The target was a short-chain dehydrogenase/reductase from Alphaproteobacteria.

Target sequence: MSKQKIFLITGVSSGLGKAFAAGALAAGHHVIGTVRNGEAAADFSAQAPSRAHAIVIDVTDFGAIPDAVAKAERDVGPIDVLINNAGYGHEGIMEESPLDDIRRQFDVNVFGAVAMMKAVLPGMRQRRSGHIVNVTSMGGFITMPGITYYCGSKFASKAFPRRWARR

Starting binder sequence: MSKEKELVGLYIELLDFDDESRVRMYVDVKERKIYVSRPADPDDEDDDEDEPLIKLFVKPFVKAVREQFSDDHTFELVFSSEELRRLLE

Predicted starting complex, target first:
């Protein structure tokens, strides 16, 4: 019999993040979800008024993340599962100059996820309990080397399923 | 501007609190396959403690992928072992 868990999911207003949040809520869990505005926050909270909790935050606002997570843990409880879903495929990232686009991709895909992990990992390690799910989008079977290194050593080229899929 | 960007691949990794990988998943949108693997030794006793969590993450993830990229069940699951297949069927 599964114990009720507390999820923190980035980017719950659309796409896979919305689906992950809906699944966890349907299973009876609490979900703390990040959204970009108050309308999205209201929509998310309405899915399960006692178990869906919204944070209005941009994951690239690295300075705000620790306080937002600490508040959520005070209000809801210690986070059992972090799902880093907001990232490269996040809506709203548009083509800009090459340098600005590259910096923005790093801010969202790498540093946003790192900031979230740094906020939850100390508590998880103290409790010796917790899981992190990292969602990474890849163009074709080619990845940018810098992104791979910043998303964690365990995502290295050995994890790419191209080698695995050809079997 | 409702046109969805084409996503060729999606990689997902479930880590424990000690940064050890417990499950890896790769979505190949063009081939419509979802690869699911566990890096740990299948005979490891710690793997049994992960099974409820793997079911918790993998099944909703597969459902979410099918909903986002297809409204039918065209995505084929490919497992790294028969044990993992039985766990997730």
């Amino acid at each position: 019999m599964s114990k009720q868990k507390i999820f923190l999911i980035t980017g719950v207003s659309s796409g896979l993040g919305k689906a992950f949040a809906a699944g966890a809520l349907a299973a009876g869990h609490h979900v703390i979800g990040t959204v970009r505005n108050g309308e999205a926050a209201a929509d998310f909270s309405a899915q399960a008024p006692s178990r869906a909790h919204a944070i209005v935050i941009d994951v690239t606002d690295f300075g705000a993340i620790p306080d937002a997570v600490a508040k959520a843990e005070r209000d809801v409880g210690p986070i059992d599962v972090l799902i880093n879903n907001a990232g490269y495929g996040h809506e709203g990232i548009m083509e800009e100059s090459p340098l600005d686009d590259i910096r923005r991709q790093f801010d969202v895909n790498v540093f946003g996820a790192v900031a979230m992990m740094k906020a939850v990992l100390p508590g998880m390690r103290q409790r010796r309990s917790g899981h992190i799910v990292n969602v990474t989008s890849m163009g074709g079977f080619i990845t940018m080397p810098g992104i791979t290194y910043y998303c964690g050593s365990k995502f290295a080229s050995k994890a790419f399923p191209r080698r695995w899929a050809r079997r | 501007m409702s046109k969805e960007k084409e996503l060729v691949g999606l990689y997902i990794e479930l880590l424990d609190f000690d940064d050890e990988s417990r499950v890896r998943m790769y979505v190949d949108v063009k081939e419509r396959k979802i690869y699911v693997s566990r890096p740990a030794d299948p005979d490891d006793e710690d793997d049994d403690e992960d099974e409820p969590l793997i079911k918790l993450f993998v099944k909703p993830f597969v459902k979410a992928v099918r909903e986002q990229f297809s409204d039918d069940h065209t995505f084929e699951l490919v497992f790294s072992s028969e044990e993992l297949r039985r766990l997730l069927e």

All structures and effects on binding were computational predictions, and none was measured.

## Mutant 1: E20G

E20G removed a binder loop glutamate that had no stable contact with the target. The mutant ranked worse than the starting design. Glycine made no lasting contact either, but the binder shifted and its L10 lost packing against target L16 and V135, possibly through added loop flexibility.

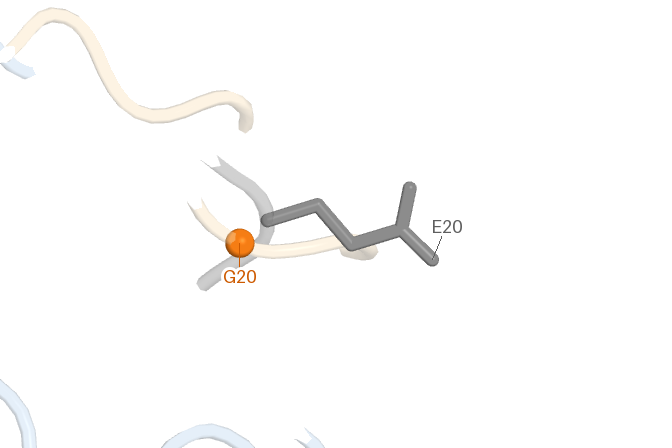
E20G, with the old binder overlaid on the new pose, the old side chain gray and the new residue orange; target residues, otherwise blue, are too distant to appear. Here and below, any dashes link polar atoms that lie close in one sampled model; the text goes by what most predictions agree on, which may be fewer bonds.

## Mutant 2: V8F, E20W, F61E

V8F and E20W enlarged two binder loop residues, of which only V8 had a steady partner, target G140. F61E replaced a helix 2 residue resting on target F20. Predicted binding was greatly reduced, and the binder could not be placed reliably. A charge facing a hydrophobic surface was a plausible cause, although no mutation was isolated.

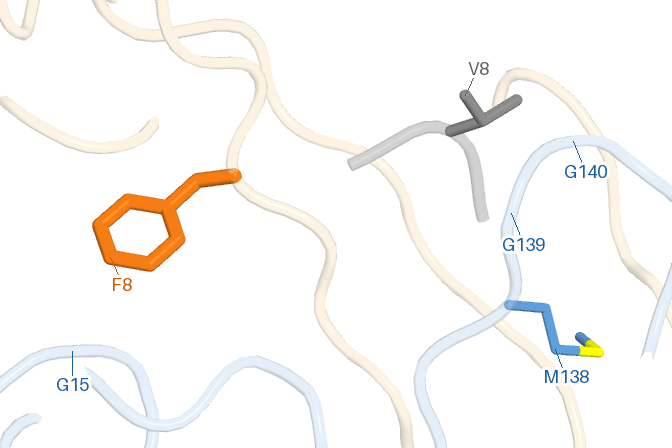
V8F, overlaid on the earlier pose, with target G15, M138, G139 and G140.

## Mutant 3: D16N, P60T

D16N neutralized a strand 1 residue that grazed target G130 and H131, and P60T replaced a helix 2 proline without a steady partner. The mutant ranked better and became the best design so far. In a shifted pose, binder N16 remained peripheral, while T60 packed against target F20. Binder K5, D50 and L53 gained contacts with target E91, H131 and F7, respectively, although binder L10 lost some packing. Removing proline may have regularized the helix, but neither mutation was tested alone.

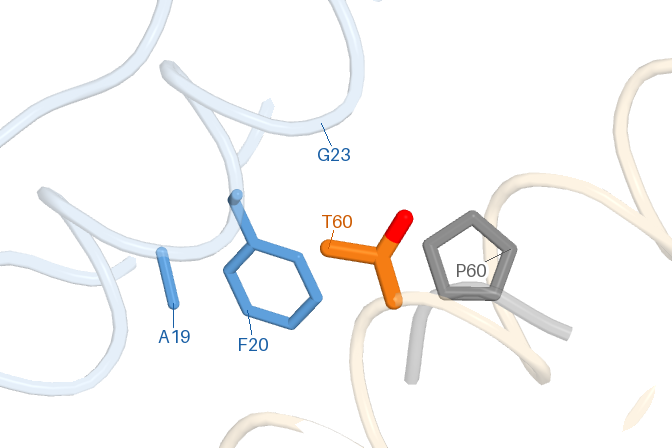
P60T, with target A19, F20 and G23.

## Mutant 4: E13R, N16Q, E45N

E13R reversed the charge of a residue whose backbone paired with target N134. It came with N16Q, beside target G130 and H131, and E45N, at a loop position lacking stable contacts. The modelled interaction became much weaker. The pairing survived and binder Q16 packed against target H131, but binder L10, D50 and L56 lost contacts as the pose moved. Repulsion between the arginine and nearby target lysines may have contributed.

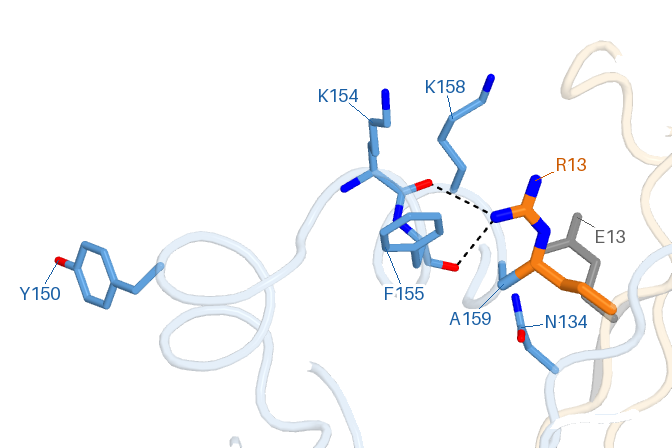
E13R, with target N134, Y150, K154, F155 and K158.

## Mutant 5: A64Y

A64Y enlarged a helix 2 alanine that scarcely reached target L16 and A19. The mutation was predicted to be beneficial and was carried forward. Tyrosine packed against both residues and target G15, suggesting that its ring covered surface that alanine had left exposed. The binder also shifted, gaining a hydrogen bond from its Y11 to target T136 and losing contacts at its K5 and L10.

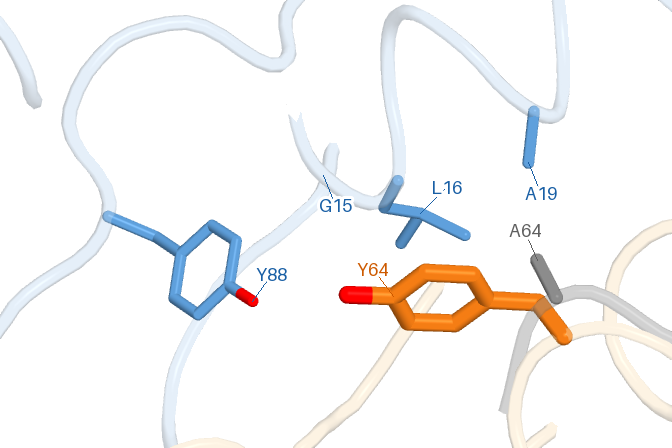
A64Y, with target G15, L16, A19 and Y88.

## Mutant 6: Y11R, I12V

In strand 1, Y11R replaced a tyrosine that hydrogen-bonded to target T136 and lay against M138, while I12V shortened a residue touching target V135. Predicted binding was unchanged, and neither mutation was kept. Arginine preserved the backbone pairing, and valine contacted target F20 as well as V135. Gains and losses along helix 2 may have offset each other.

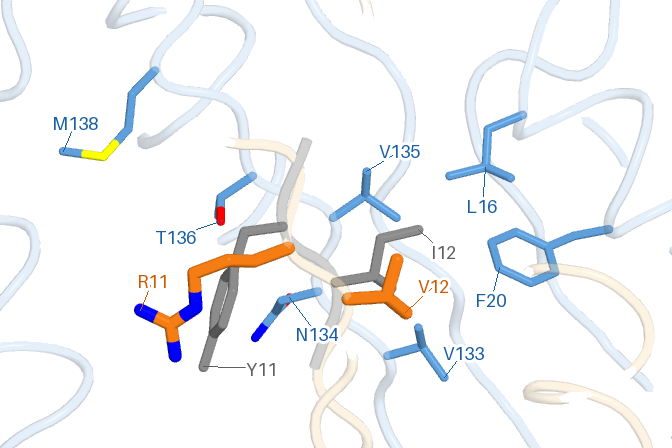
Y11R and I12V, with target F20, V135, T136 and M138.

## Mutant 7: D18K

D18K reversed the charge of a loop residue in marginal contact with target R125. The mutant ranked neither higher nor lower than the best design so far. Lysine found no stable partner, suggesting that the original contact had contributed little.

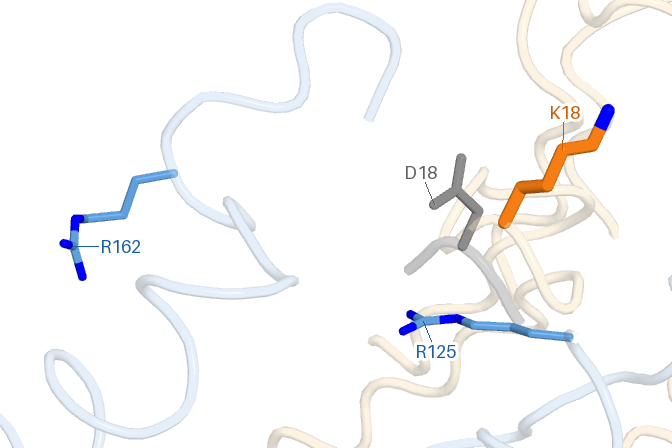
D18K, with target R125 and R162.

## Mutant 8: Y11R

Y11R alone replaced the tyrosine contacting target T136 and M138. It was predicted to be neutral and was set aside. Arginine lost the M138 packing but kept the hydrogen bonds to T136, consistent with a position that bound mainly through its backbone.

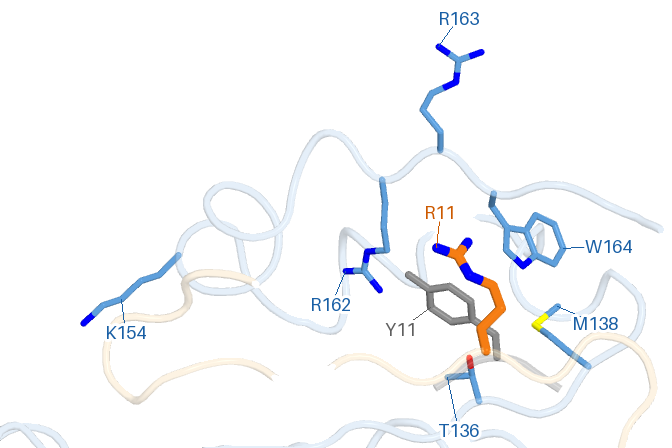
Y11R, with target T136, M138, K154 and R162.

## Mutant 9: L15W

L15W introduced a bulky ring where the binder backbone paired with target I132. The modelled interaction was about as strong as before. Tryptophan maintained the pairing without adding packing, so its extra surface apparently went unused.

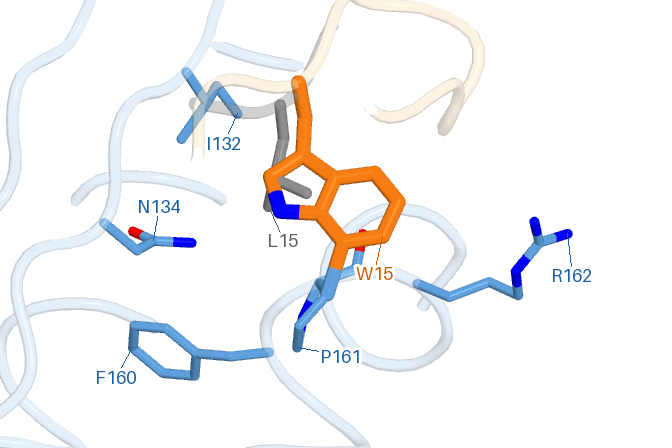
L15W, with target I132, N134, F160, P161 and R162.

## Mutant 10: D18K, D19N, A40K

D18K and D19N removed two loop aspartates that brushed target R125, the latter also G152, while A40K altered a loop residue without steady contacts. The mutant ranked lower. None of the new residues engaged the target, and strand 1 exchanged several contacts, with binder I12 and L14 losing their packing against target V135 and H131. Added positive charge near target R125 may have been unfavorable, although D18K alone had been tolerated.

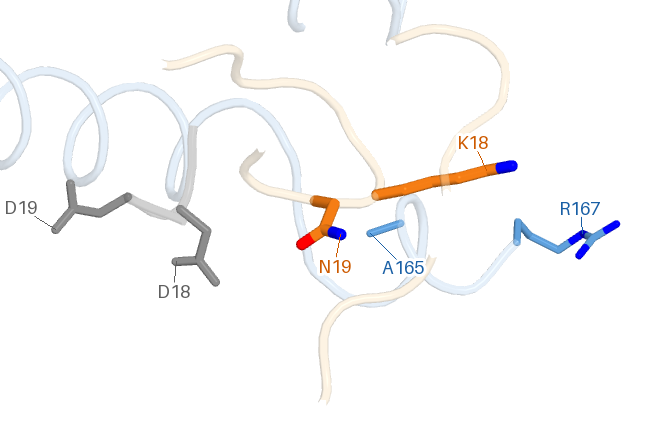
D19N and D18K, with the old binder overlaid on the new pose, and target A165 and R167.

## Mutant 11: V8K, L10V, D19E

V8K changed a residue whose backbone bonded to target S137, and L10V shortened one lying loosely against target L16 and V135 to S137. D19E lengthened the aspartate near target R125 and G152. Together they were predicted to be neutral. The first two positions kept their contacts, while binder E19 formed a salt bridge with target R125, packed against L121 and made a backbone hydrogen bond to K154. The contacts did not explain why no improvement followed.

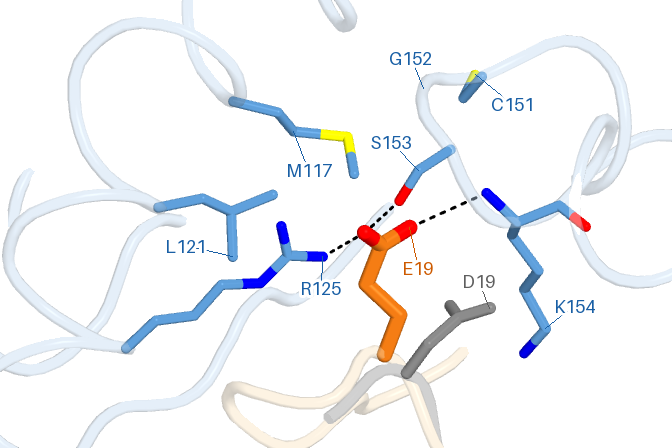
D19E, with target L121, R125, G152 and K154.

## Mutant 12: L15K, N16R, Y64F

L15K and N16R placed positive charges at positions that paired with target I132 and grazed target G130 and H131, respectively. Y64F removed the hydroxyl from the ring covering target G15, L16 and A19. Predicted binding remained unchanged. Lysine kept the pairing and arginine packed against target H131, while binder F17 lost its hydrogen bond to target R125. Phenylalanine reproduced the tyrosine's contacts, suggesting that the ring mattered more than the hydroxyl.

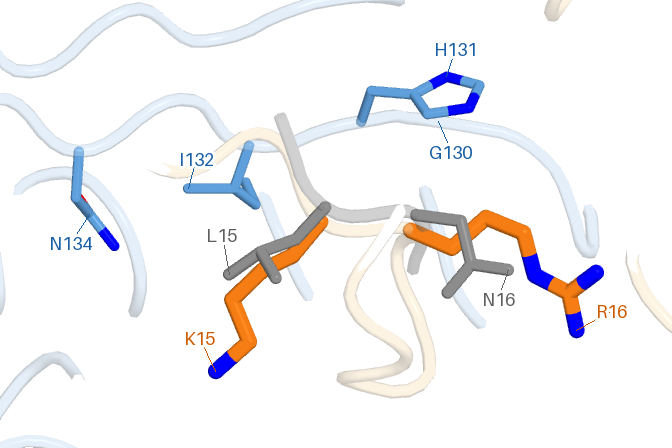
L15K and N16R, with target G130, H131, I132 and N134.

## Mutant 13: Y11R, D50E, F57I

Y11R, at the position contacting target T136 and M138, was combined with two helix 2 mutations: D50E, against target H131, and F57I, against target F20 and V133. The modelled interaction became stronger, and all three were carried forward.

Binder R11 retained the backbone pairing and the packing against target M138. Binder E50 added a hydrogen bond to target H131, and I57 kept both hydrophobic partners. Binder L56 moved from target A27 to F7, while binder L14 and F61 each lost some packing. Because Y11R alone had been neutral, the gain may have come from glutamate's longer reach, isoleucine's fit or the combination.

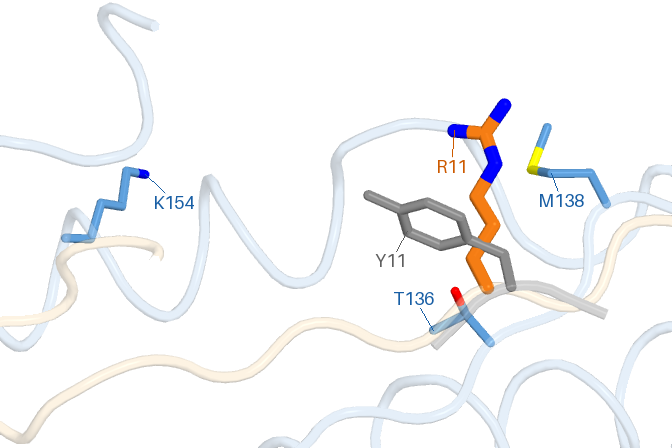
Y11R, with target T136, M138 and K154.

## Mutant 14: L15I, F17V

L15I altered the residue paired with target I132. F17V shrank a loop residue that lay against target M124, R125 and R128 to G130, with backbone hydrogen bonds to R125 and G130. The mutant ranked level with the best design so far. Both backbone pairings persisted, but valine left target R125, R128 and S129 for L121, H131 and I132. New contacts from neighboring binder residues may have helped compensate for the missing ring.

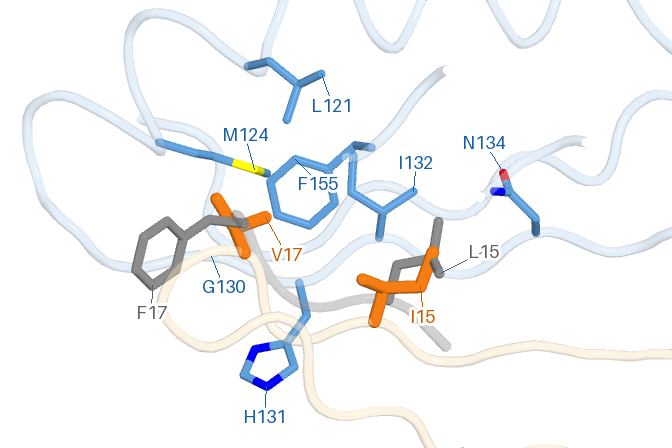
F17V and L15I, with target L121, M124, G130, H131 and I132.

## Mutant 15: F17V

F17V alone removed the ring from the target patch around M124 and R125. Predicted binding was essentially unchanged. Valine still touched target M124, S129 and G130 and hydrogen-bonded to R125, although the backbone pairing with G130 was lost. A smaller hydrophobic residue therefore appeared sufficient.

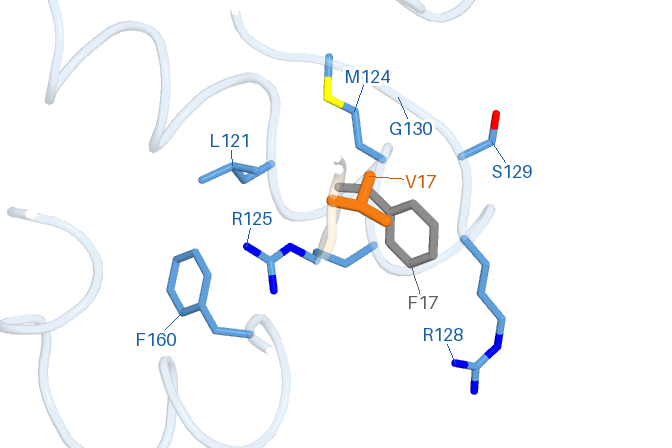
F17V, with target M124, R125, R128, S129 and G130.

## Mutant 16: E20G

E20G removed a loop glutamate that by now formed a salt bridge with target R162. The mutation was predicted to be neutral. Glycine made no stable contact, so the bridge probably added little. The contrast with mutant 1 suggested that the effect depended on the rest of the binder.

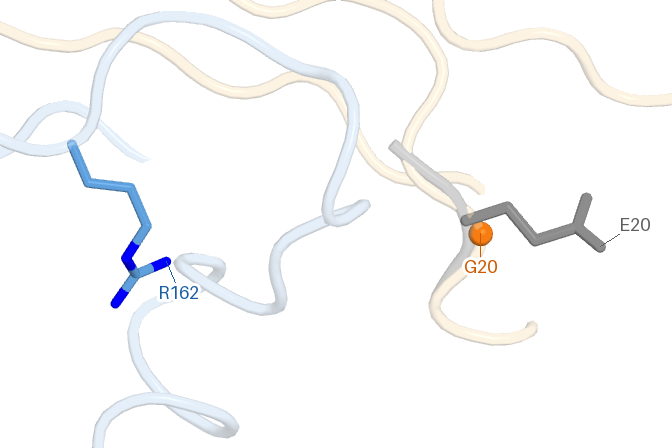
E20G, with target R162.

## Mutant 17: E13T

E13T replaced the strand 1 glutamate paired with target N134. The mutant ranked about the same and was not retained. Threonine, which generally suits strands, preserved the backbone hydrogen bond, implying that a negative charge was unnecessary there.

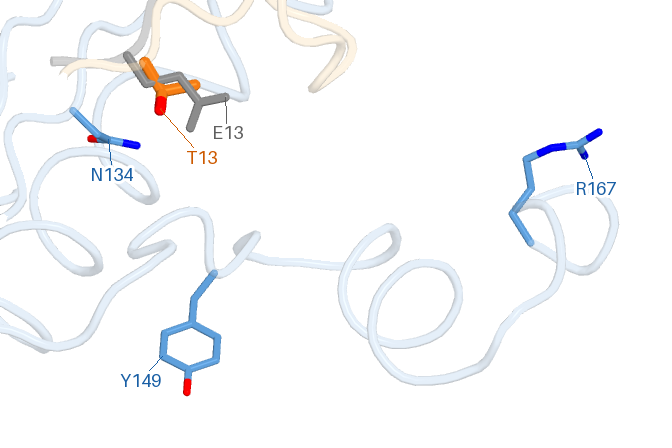
E13T, with target N134, Y149 and R167.

## The final design and the target's preferences

The best design overall was mutant 13, which carried Y11R, D16N, D50E, F57I, P60T and A64Y. It ranked far higher than the starting design, and its interface was predicted with confidence.

Final binder sequence: MSKEKELVGLRIELLNFDDESRVRMYVDVKERKIYVSRPADPDDEDDDEEEPLIKLIVKTFVKYVREQFSDDHTFELVFSSEELRRLLE

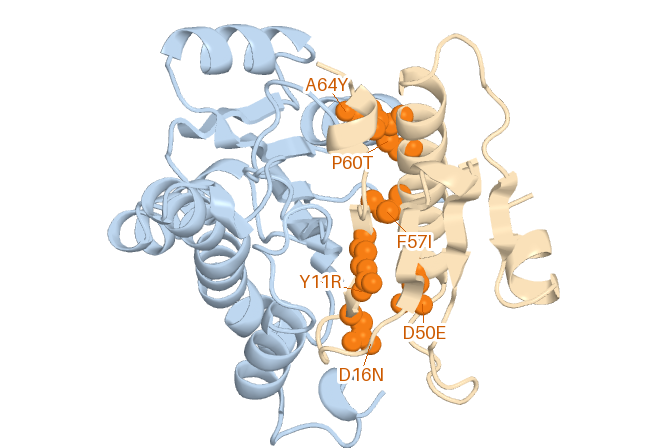
The final complex, with the target pale blue, the binder pale orange and side chains that differ from the start as orange spheres.

The predictions favored a binder that paired along the edge of a target strand, with the backbones of binder positions 9, 11, 13, 15 and 17 bonded to target M138, T136, N134, I132 and G130. Side chains there were fairly permissive: tyrosine or arginine served at 11, glutamate or threonine at 13, varied residues at 15, and phenylalanine or valine at 17. Between them, aliphatic residues at 12 and 14 covered target F20, V135 and H131.

Every improvement included a mutation in helix 2. The clearest preference was for an aromatic ring at binder position 64, over target G15, L16 and A19. Threonine at 60 and isoleucine at 57, both against target F20, and glutamate at 50, against target H131, were favored only as parts of combinations. Binder leucines 53 and 56 completed this face around target F7.

The predictions disfavored combinations that put a charge at binder position 61 alongside bulky loop residues, placed arginine at 13, or removed both acids at 18 and 19. Glycine at 20 was neutral at best. Extra loop salt bridges brought no evident gain, so the models mainly favored an intact strand pairing beside a closely packed, largely hydrophobic helix face.